# An antibody Fv against a lactose/cellobiose-specific PTS IIB subunit

A patch of leucine, valine and threonine, interrupted by glycines and bordered by charges, asks a binder to cover nonpolar surface while leaving polar groups with partners. That was the problem at this site on the lactose/cellobiose-specific IIB subunit of a Bacillota phosphotransferase system (PTS). All structures and binding outcomes here were computed, not measured.

Target sequence: MKKILIACGSGVATSTVANQKISAYLDEHGFAGKYKIEQCQVSEVVEKSGNVDFCVSTTLVSGDVKCPVLAGLPLLTGVGLDKLYASILEEMQK

Starting Fv: VH: EVQLVQSGAEVKKPGESLKISCKGSGYSFSNSLLGWVRQMPGKGLEWMGDIYLETGYITYSEKFKVQVTISADKSISTAYLQWSSLKASDTAMYYCARRGFDGSGEGIGAIDYWGQGTLVTVSS VL: DIVMTQTPLSLSVTPGQPASISCRSSQSLLNSEGNNYLHWYLQKPGQSPQLLIYKASNRDSGVPDRFSGSGSGTDFTLKISRVEAEDVGVYYCSQHLDEEMTFGQGTKVEIK

Computed backbone of the complex, before any changes:
């Protein structure tokens, strides 16, 4: 069971879009029921990073982050999306 | 309704610093990025990079990432392009470029609005 | 980097006749969601560029229907069914599949 942290610097709608895209991708790629997603504010990432397997963030994250952080802006723009999905799959397989 | 207004033309000497600006209005920052495109005299278009003003996230072209600095002031809806030491080869037109998206990843992905351009001339 | 190659680089057209511009990419521009990240712009003399076609085949708002885009993967075409005097300028294709956006060399379209 993988725990994924999603951090967005903008409103709830962008976090929901990111969650929906990651969930759809993972379910389609054989990971249905094998992960849990938690959404948070960027200010909470350092605190929450010790309890998750990796983070996908649409904003810059600073501080002592205890998990890998993937750049999540492609989930909003569509640009670079396949590279991000490949990175997510890599983290799922660790 | 969307407007991208750039700072005025500049005439500079080699070695001088420069910061040019682009102020955007008529759209939501959460749904777009502002960036910069160079056009050297008589040449084509070259993407330099962009910034997501909402979060400060910057993507640079590999060619330009050590040559310029992209920054923003979200409070006044403004992106900047900056050189620490201009060269004659920096003489060009610089366009501000907006890429819009609808927050679902189904946006157009293209540059949908362009500023009027800032002509930078660097000569002795 | 994904290299974008346009042909021809220059085109002289009799008014009312069709025109066609080709754009080839060094890699497929089709992503896993079925979108081709290939766009077309027109820069009229003395003006900033303007968007014509996004994601290979979608006309931007206000673009006349005489402009059409087609293609997928690595080969793309912009067609103008009947060239008008206002269509003169330089046409650029671009890709933004991944982080690095790149442009073709441009195709200058003139009226005979």
């Amino acid at each position: 069971m993988k725990k994924i942290l999603i951090a967005c610097g903008s409103g709830v709608a962008t976090s929901t879009v990111a969650n929906q895209k990651i969930s759809a991708y993972l379910d389609e790629h054989g990971f249905a029921g094998k992960y849990k997603i938690e959404q948070c504010q960027v200010s909470e990432v350092v605190e929450k990073s010790g309890n998750v397997d990796f983070c996908v963030s649409t904003t810059l994250v600073s501080g002592d982050v205890k998990c890998p952080v993937l750049a999540g802006l492609p989930l909003l723009t569509g640009v670079g999306l396949d590279k991000l999905y490949a990175s997510i799959l890599e983290e799922m397989q660790k | 309704e969307v407007q991208l207004v750039q700072s005025g033309a500049e005439v500079k000497k080699p070695g001088e610093s420069l910061k040019i600006s682009c102020k955007g209005s008529g759209y939501s920052f959460s749904n777009s990025l502002l960036g910069w495109v160079r056009q050297m005299p008589g040449k084509g278009l070259e993407w330099m990079g962009d910034i997501y003003l909402e979060t400060g996230y910057i993507t640079y072209s590999e060619k330009f990432k050590v040559q310029v600095t992209i920054s923003a002031d979200k409070s006044i809806s403004t992106a900047y392009l900056q050189w620490s030491s201009l060269k004659a080869s920096d003489t060009a037109m610089y366009y501000c470029a907006r890429r819009g998206f609808d927050g679902s990843g189904e946006g157009i992905g293209a540059i949908d609005y362009w500023g009027q351009g800032t002509l930078v001339t660097v000569s002795s | 980097d994904i290299v974008m190659t346009q042909t021809p680089l220059s085109l002289s057209v009799t008014p009312g006749q069709p025109a066609s511009i080709s754009c080839r990419s060094s890699q497929s521009l089709l992503n896993s969601e079925g979108n081709n990240y290939l766009h077309w712009y027109l820069q009229k003399p003395g003006q900033s560029p303007q968007l014509l076609i996004y994601k290979a085949s979608n006309r931007d708002s206000g673009v006349p229907d005489r402009f059409s885009g087609s293609g997928s993967g690595t080969d793309f075409t912009l067609k103008i069914s009947r060239v008008e005097a206002e269509d003169v300028g330089v046409y650029y294709c671009s890709q933004h599949l991944d982080e690095e956006m790149t442009f073709g060399q441009g195709t200058k379209v003139e009226i005979k």

Binder residues are marked HC (heavy chain) or LC (light chain) and numbered sequentially along each chain; unmarked residues are the target's. Each candidate was built from and compared with the incumbent, the best design so far.

## The contacts around Thr59, Leu76 and Asp82

Candidate 1, HC Tyr57Ile/Phe101Tyr, was predicted to weaken binding. In the starting design, HC Tyr57 lay against Thr59, Leu60 and Ala71, while HC Phe101 covered Leu76 and Thr77. The variant could not be placed reliably, so its contacts offered no explanation.

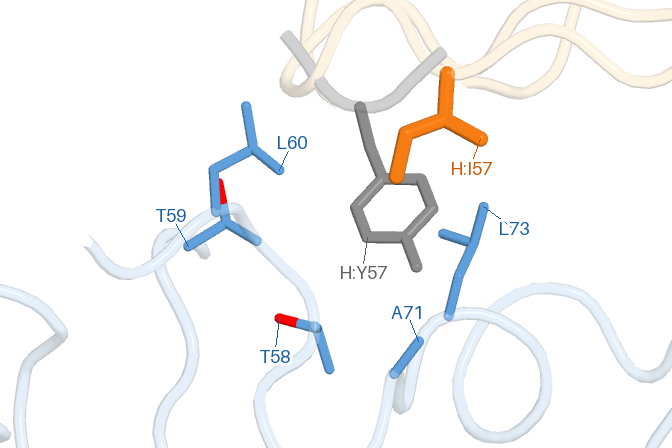
HC Tyr57Ile near Thr59, Leu60 and Ala71, with the old side chain gray, the new one orange and target residues blue. Each close-up shows one of several predicted models, with close polar atoms joined by dashes; the text goes by what most predictions agree on, which may be fewer bonds.

Candidate 2 combined HC Gly105Leu with LC Ser32Tyr and was predicted to bind worse. HC Gly105 had shared a backbone hydrogen bond with Leu76, and LC Ser32 had bonded to Asp82 through both backbone and side chain. No dependable pose emerged; added bulk may have disturbed either arrangement.

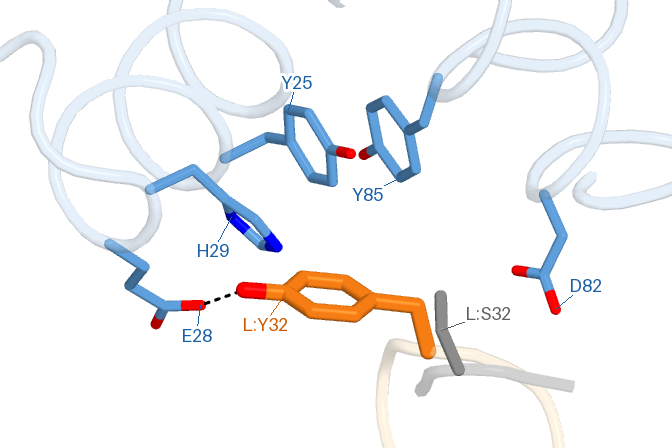
LC Ser32Tyr beside Tyr25, Asp82 and Tyr85.

For candidate 3, LC Ser32His/Glu33Leu, the prediction was strongly deleterious. LC Glu33 had formed a salt bridge with Lys21, hydrogen-bonded to Tyr85 and rested on Leu81. Leucine can supply neither polar interaction, a plausible cost, although the pose was uncertain and the serine facing Asp82 had gone too.

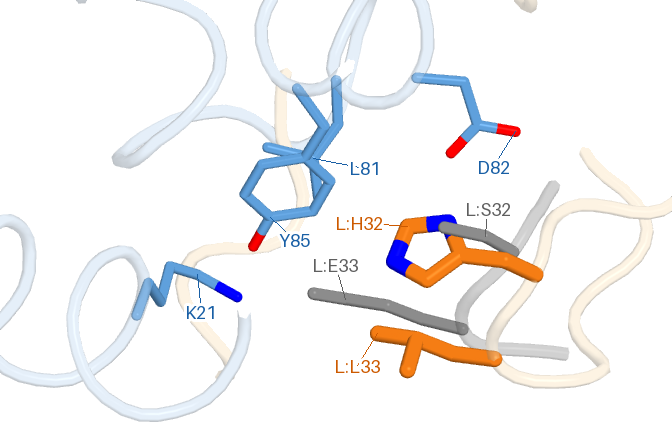
LC Ser32His/Glu33Leu overlaid on the incumbent's pose, with Lys21, Leu81, Asp82 and Tyr85.

Candidate 4, HC Tyr57Ile with LC Leu97Tyr, was predicted to strengthen binding and replaced the starting design as incumbent. HC Ile57 kept contact with Thr59 and Leu60 but gave up Ala71. LC Tyr97 preserved the backbone hydrogen bond to Gly80 while adding packing and a hydrogen bond at Asp82. A ring tipped with a hydroxyl probably suited this acidic edge, though neither mutation was tested alone.

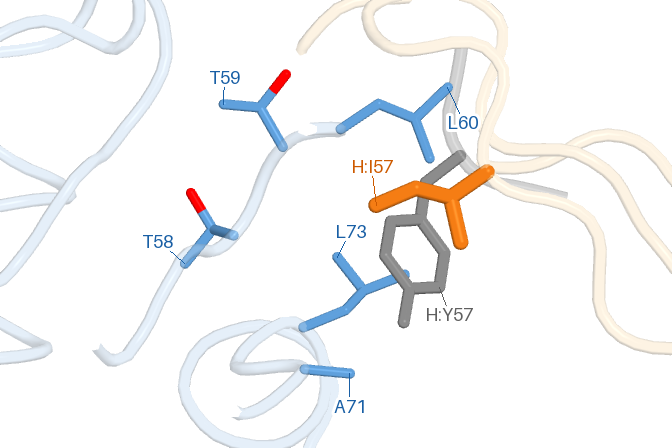
HC Tyr57Ile with Thr59, Leu60, Ala71 and Leu73.

## The Thr59 and Val79 loops

Candidate 5, HC Thr55Ser/Gly109Ala, was predicted to be neutral and was not kept. HC Ser55 met Thr59 as threonine had, suggesting that the methyl group was dispensable. HC Ala109 only grazed Thr77 and Val79, little more than glycine's brush with Val79.

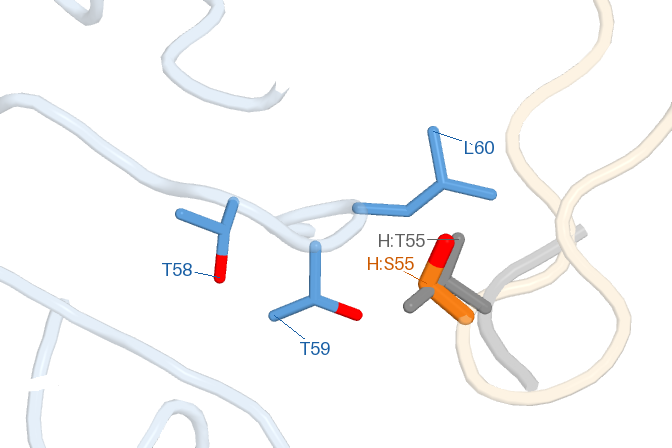
HC Thr55Ser beside Thr58, Thr59 and Leu60.

With HC Thr55Ser/Ile57Val/Arg99Thr, candidate 6 was expected to bind about as well as the incumbent, which stayed. HC Ser55 still touched Thr59, the shorter HC Val57 retained only Leu60, and HC Thr99 lost arginine's marginal contact with Val79. This trimming seemed to cost little.

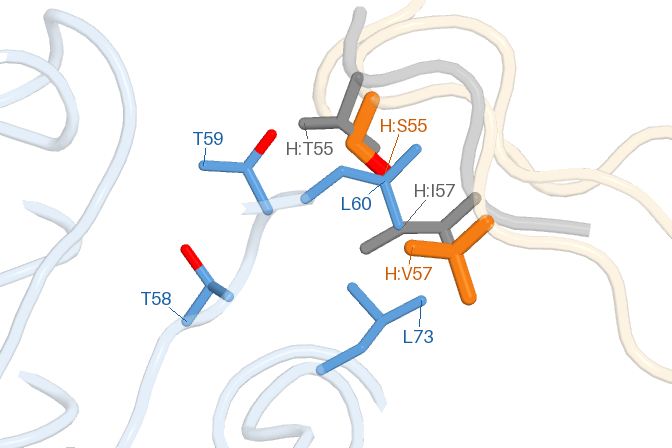
HC Thr55Ser/Ile57Val near Thr59, Leu60 and Leu73.

Candidate 7 carried HC Thr55Tyr/Ile57Thr and LC Tyr37Phe/Asp98Thr and was expected to be a weaker binder. HC Tyr55 gained hydrogen bonds to Gly9 and Ser10, LC Phe37 reached Val79 as well as Gly78, and LC Thr98 remained peripheral. However, HC Thr57 lost Leu60 and scarcely reached Thr59. Losing that nonpolar cover may have outweighed the new bonds.

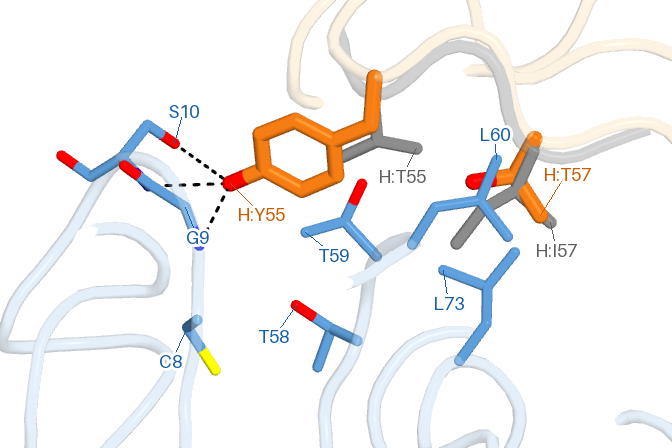
HC Thr55Tyr/Ile57Thr with Gly9, Ser10, Thr59 and Leu60.

Candidate 8, HC Thr55Val/Ile57Phe with LC His96Tyr/Tyr97Met, was predicted to bind much worse. HC Val55 and LC Tyr96 maintained contact with Thr59 and Val79, respectively, but HC Phe57 left Thr59 and Leu60 for Leu73. LC Met97 kept the Gly80 backbone bond and lost Asp82. Those losses were plausible causes, despite new hydrogen bonds from HC Arg99 and HC Asp102 to the target backbone.

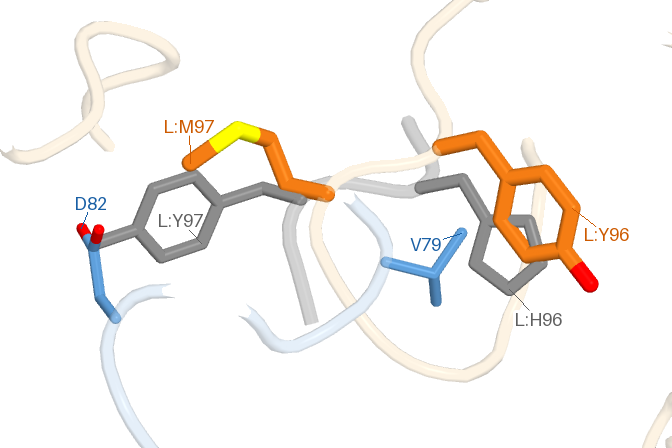
LC His96Tyr/Tyr97Met beside Val79 and Asp82.

## The Asp82 edge and the Thr77 surface

In candidate 9, LC Ser32Arg/Asp98Leu was predicted to weaken binding sharply. LC Asp98 had only skimmed Val79 and Gly80, whereas LC Ser32 had hydrogen-bonded to Asp82. Arginine offered a complementary charge but may have been too long; without a trustworthy pose, this remained conjecture.

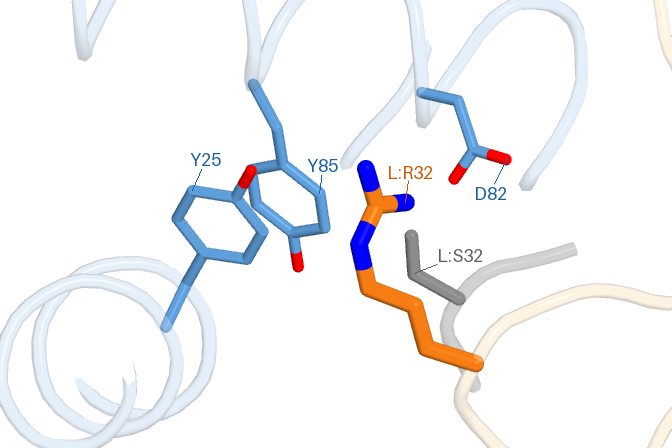
LC Ser32Arg superimposed on the incumbent's pose, near Tyr25, Asp82 and Tyr85.

Candidate 10, HC Phe101Tyr/Gly107Asn, was expected to be a far weaker binder. HC Phe101 had originally covered Leu76 and Thr77, and HC Gly107 had no persistent contact. Both replacements added polarity, but the complex was too uncertain to explain the result.

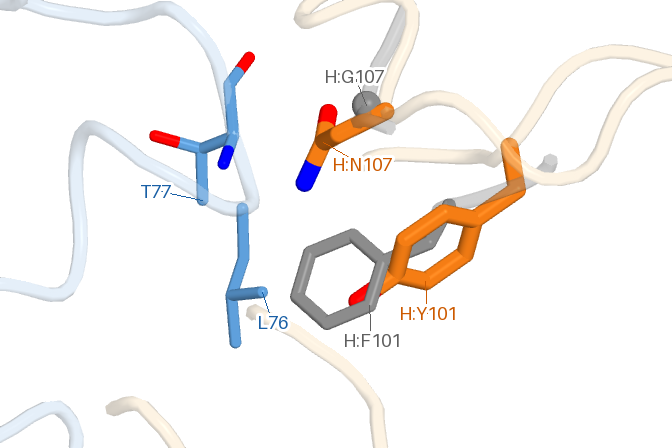
HC Phe101Tyr/Gly107Asn placed on the incumbent's pose, with Leu76 and Thr77.

Candidate 11, HC Arg99Asn/Gly107Ala/Gly109Ala, was predicted to be beneficial and became the incumbent. HC Ala107 now sat against Thr77, while HC Asn99 and HC Ala109 made only glancing contacts. HC Leu33 and HC Tyr52 also closed on Thr77, and HC Ile57 reached Leu73. In exchange, HC Phe101 left Leu76 and Thr77, and LC Glu33 left Leu81. Alanine adds a small nonpolar surface and restricts a loop, which may have favored this repacking, but the credit belonged to the combination.

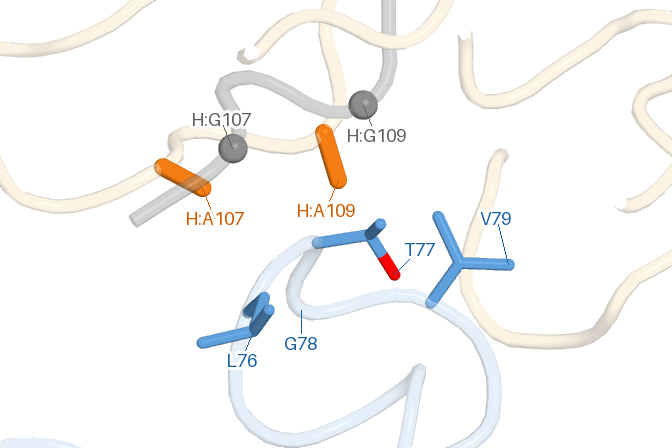
HC Gly107Ala/Gly109Ala alongside Leu76, Thr77, Gly78 and Val79.

## Around Gly78 and Val79

Pairing HC Thr55Ser with LC His96Gly in candidate 12 left predicted binding essentially unchanged, and the incumbent stood. HC Ser55 retained Thr59. LC Gly96 gave up most of histidine's contact with Val79, and LC Tyr37 lost a hydrogen bond to the Gly78 backbone, so neither interaction appeared essential.

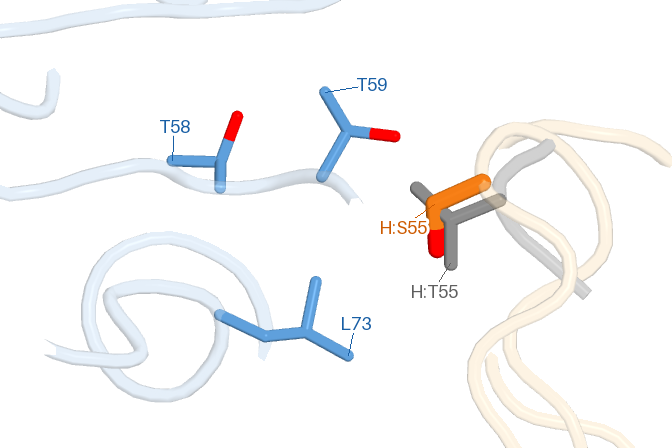
HC Thr55Ser near Thr58, Thr59 and Leu73.

Candidate 13, HC Ser32His/Thr55Ser/Phe101Tyr with LC His96Gly, was predicted to bind better, and all four mutations were carried forward. The contact changes of candidate 12 recurred, so the difference pointed to HC Ser32His, HC Phe101Tyr or both. Contacts did not explain it: HC His32, like the serine, stayed clear of the target, and HC Tyr101 gained only a faint touch on Leu76. That tyrosine had appeared in two rejected candidates, so its effect may have depended on its surroundings.

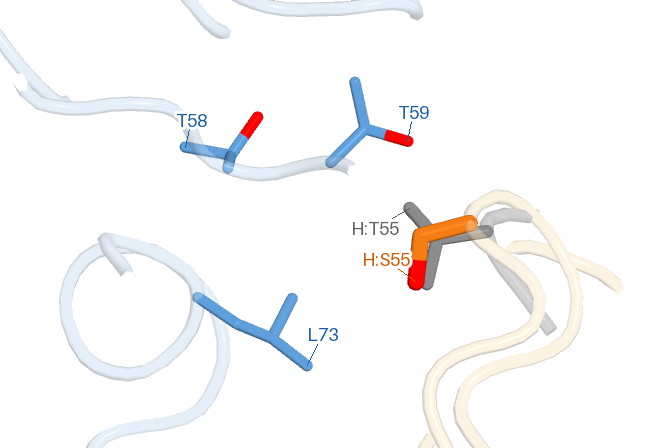
HC Thr55Ser with Thr58, Thr59 and Leu73.

## Leu73, Thr77 and the charged rim

Candidate 14, HC Leu33Glu with LC Ser32Phe/Gly96Lys, was predicted to be highly deleterious. HC Glu33 still met Thr77 but put a charge where leucine had been. LC Phe32 reached Tyr25, Glu28, His29 and Tyr85, yet kept only the backbone bond to Asp82, and LC Glu33 stopped packing against Tyr85. LC Lys96 contacted Val79, and the LC Tyr37 bond to Gly78 returned. Partly buried charges or the missing serine hydroxyl may have outweighed these gains.

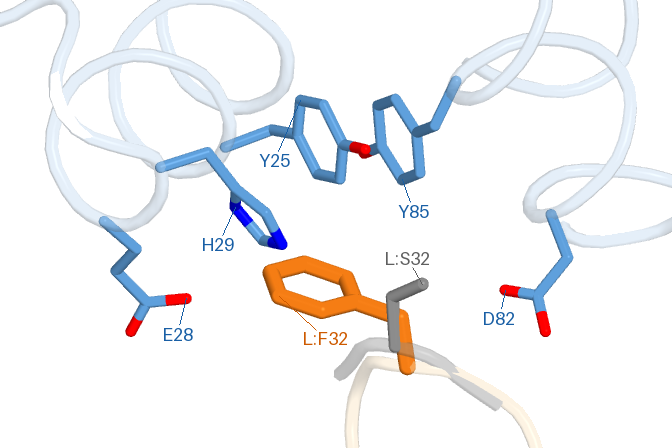
LC Ser32Phe among Tyr25, Glu28, His29, Asp82 and Tyr85.

HC Tyr52Ala/Glu106Asp with LC Asn31Ser, candidate 15, was predicted to bind far worse. HC Tyr52 had covered Leu73 and Thr77, HC Glu106 had formed a salt bridge with Lys21, and LC Asn31 had lightly touched Leu81 and Asp82. The shorter side chains may have fallen out of reach, but no reliable pose showed which mattered.

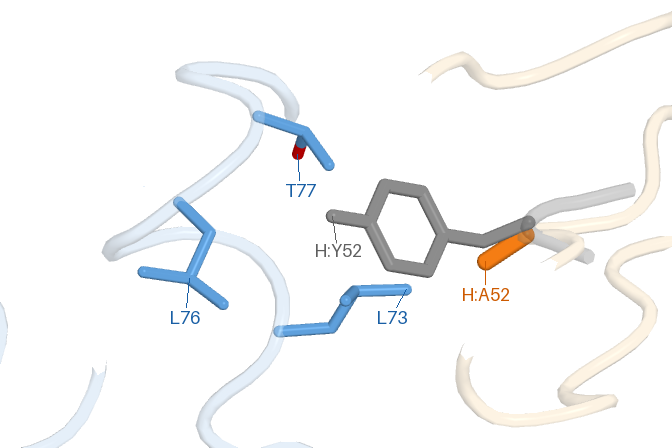
HC Tyr52Ala beside Leu73, Leu76 and Thr77.

## The whole interface

Candidate 13 was the best overall and was expected to be a far stronger binder than the start. It carried HC Ser32His/Thr55Ser/Tyr57Ile/Arg99Asn/Phe101Tyr/Gly107Ala/Gly109Ala and LC His96Gly/Leu97Tyr.

Final Fv: VH: EVQLVQSGAEVKKPGESLKISCKGSGYSFSNHLLGWVRQMPGKGLEWMGDIYLESGIITYSEKFKVQVTISADKSISTAYLQWSSLKASDTAMYYCARNGYDGSGEAIAAIDYWGQGTLVTVSS VL: DIVMTQTPLSLSVTPGQPASISCRSSQSLLNSEGNNYLHWYLQKPGQSPQLLIYKASNRDSGVPDRFSGSGSGTDFTLKISRVEAEDVGVYYCSQGYDEEMTFGQGTKVEIK

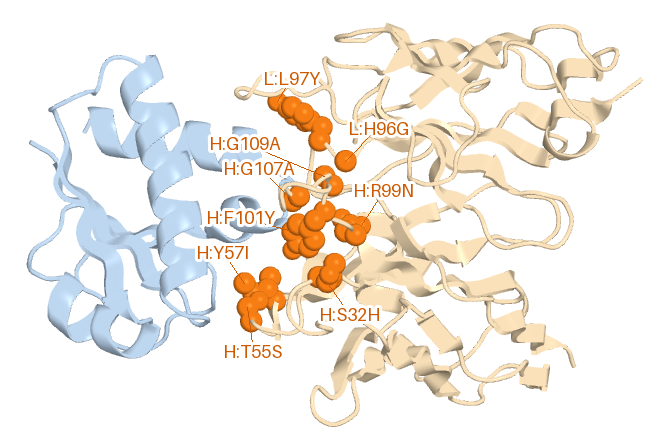
The final complex, with the target pale blue, the binder pale orange and side chains differing from the start as orange spheres.

The predictions favored nonpolar cover over Thr59, Leu60, Leu73 and Thr77: a branched aliphatic residue at HC 57, leucine at HC 33, tyrosine at HC 52 and a compact alanine at HC 107. At the rim they favored polar partners, with LC Ser32 and LC Tyr97 hydrogen-bonding to Asp82, and LC Glu33 and HC Glu106 pairing with Lys21. HC 55 accepted serine or threonine, and LC 96 histidine or glycine.

Because mutations always came in groups, the cautions are inferences. The predictions disfavored every candidate that enlarged LC Ser32, along with those that placed threonine or phenylalanine at HC 57, charged HC 33, truncated HC Tyr52, or replaced LC Tyr97 or either glutamate facing Lys21.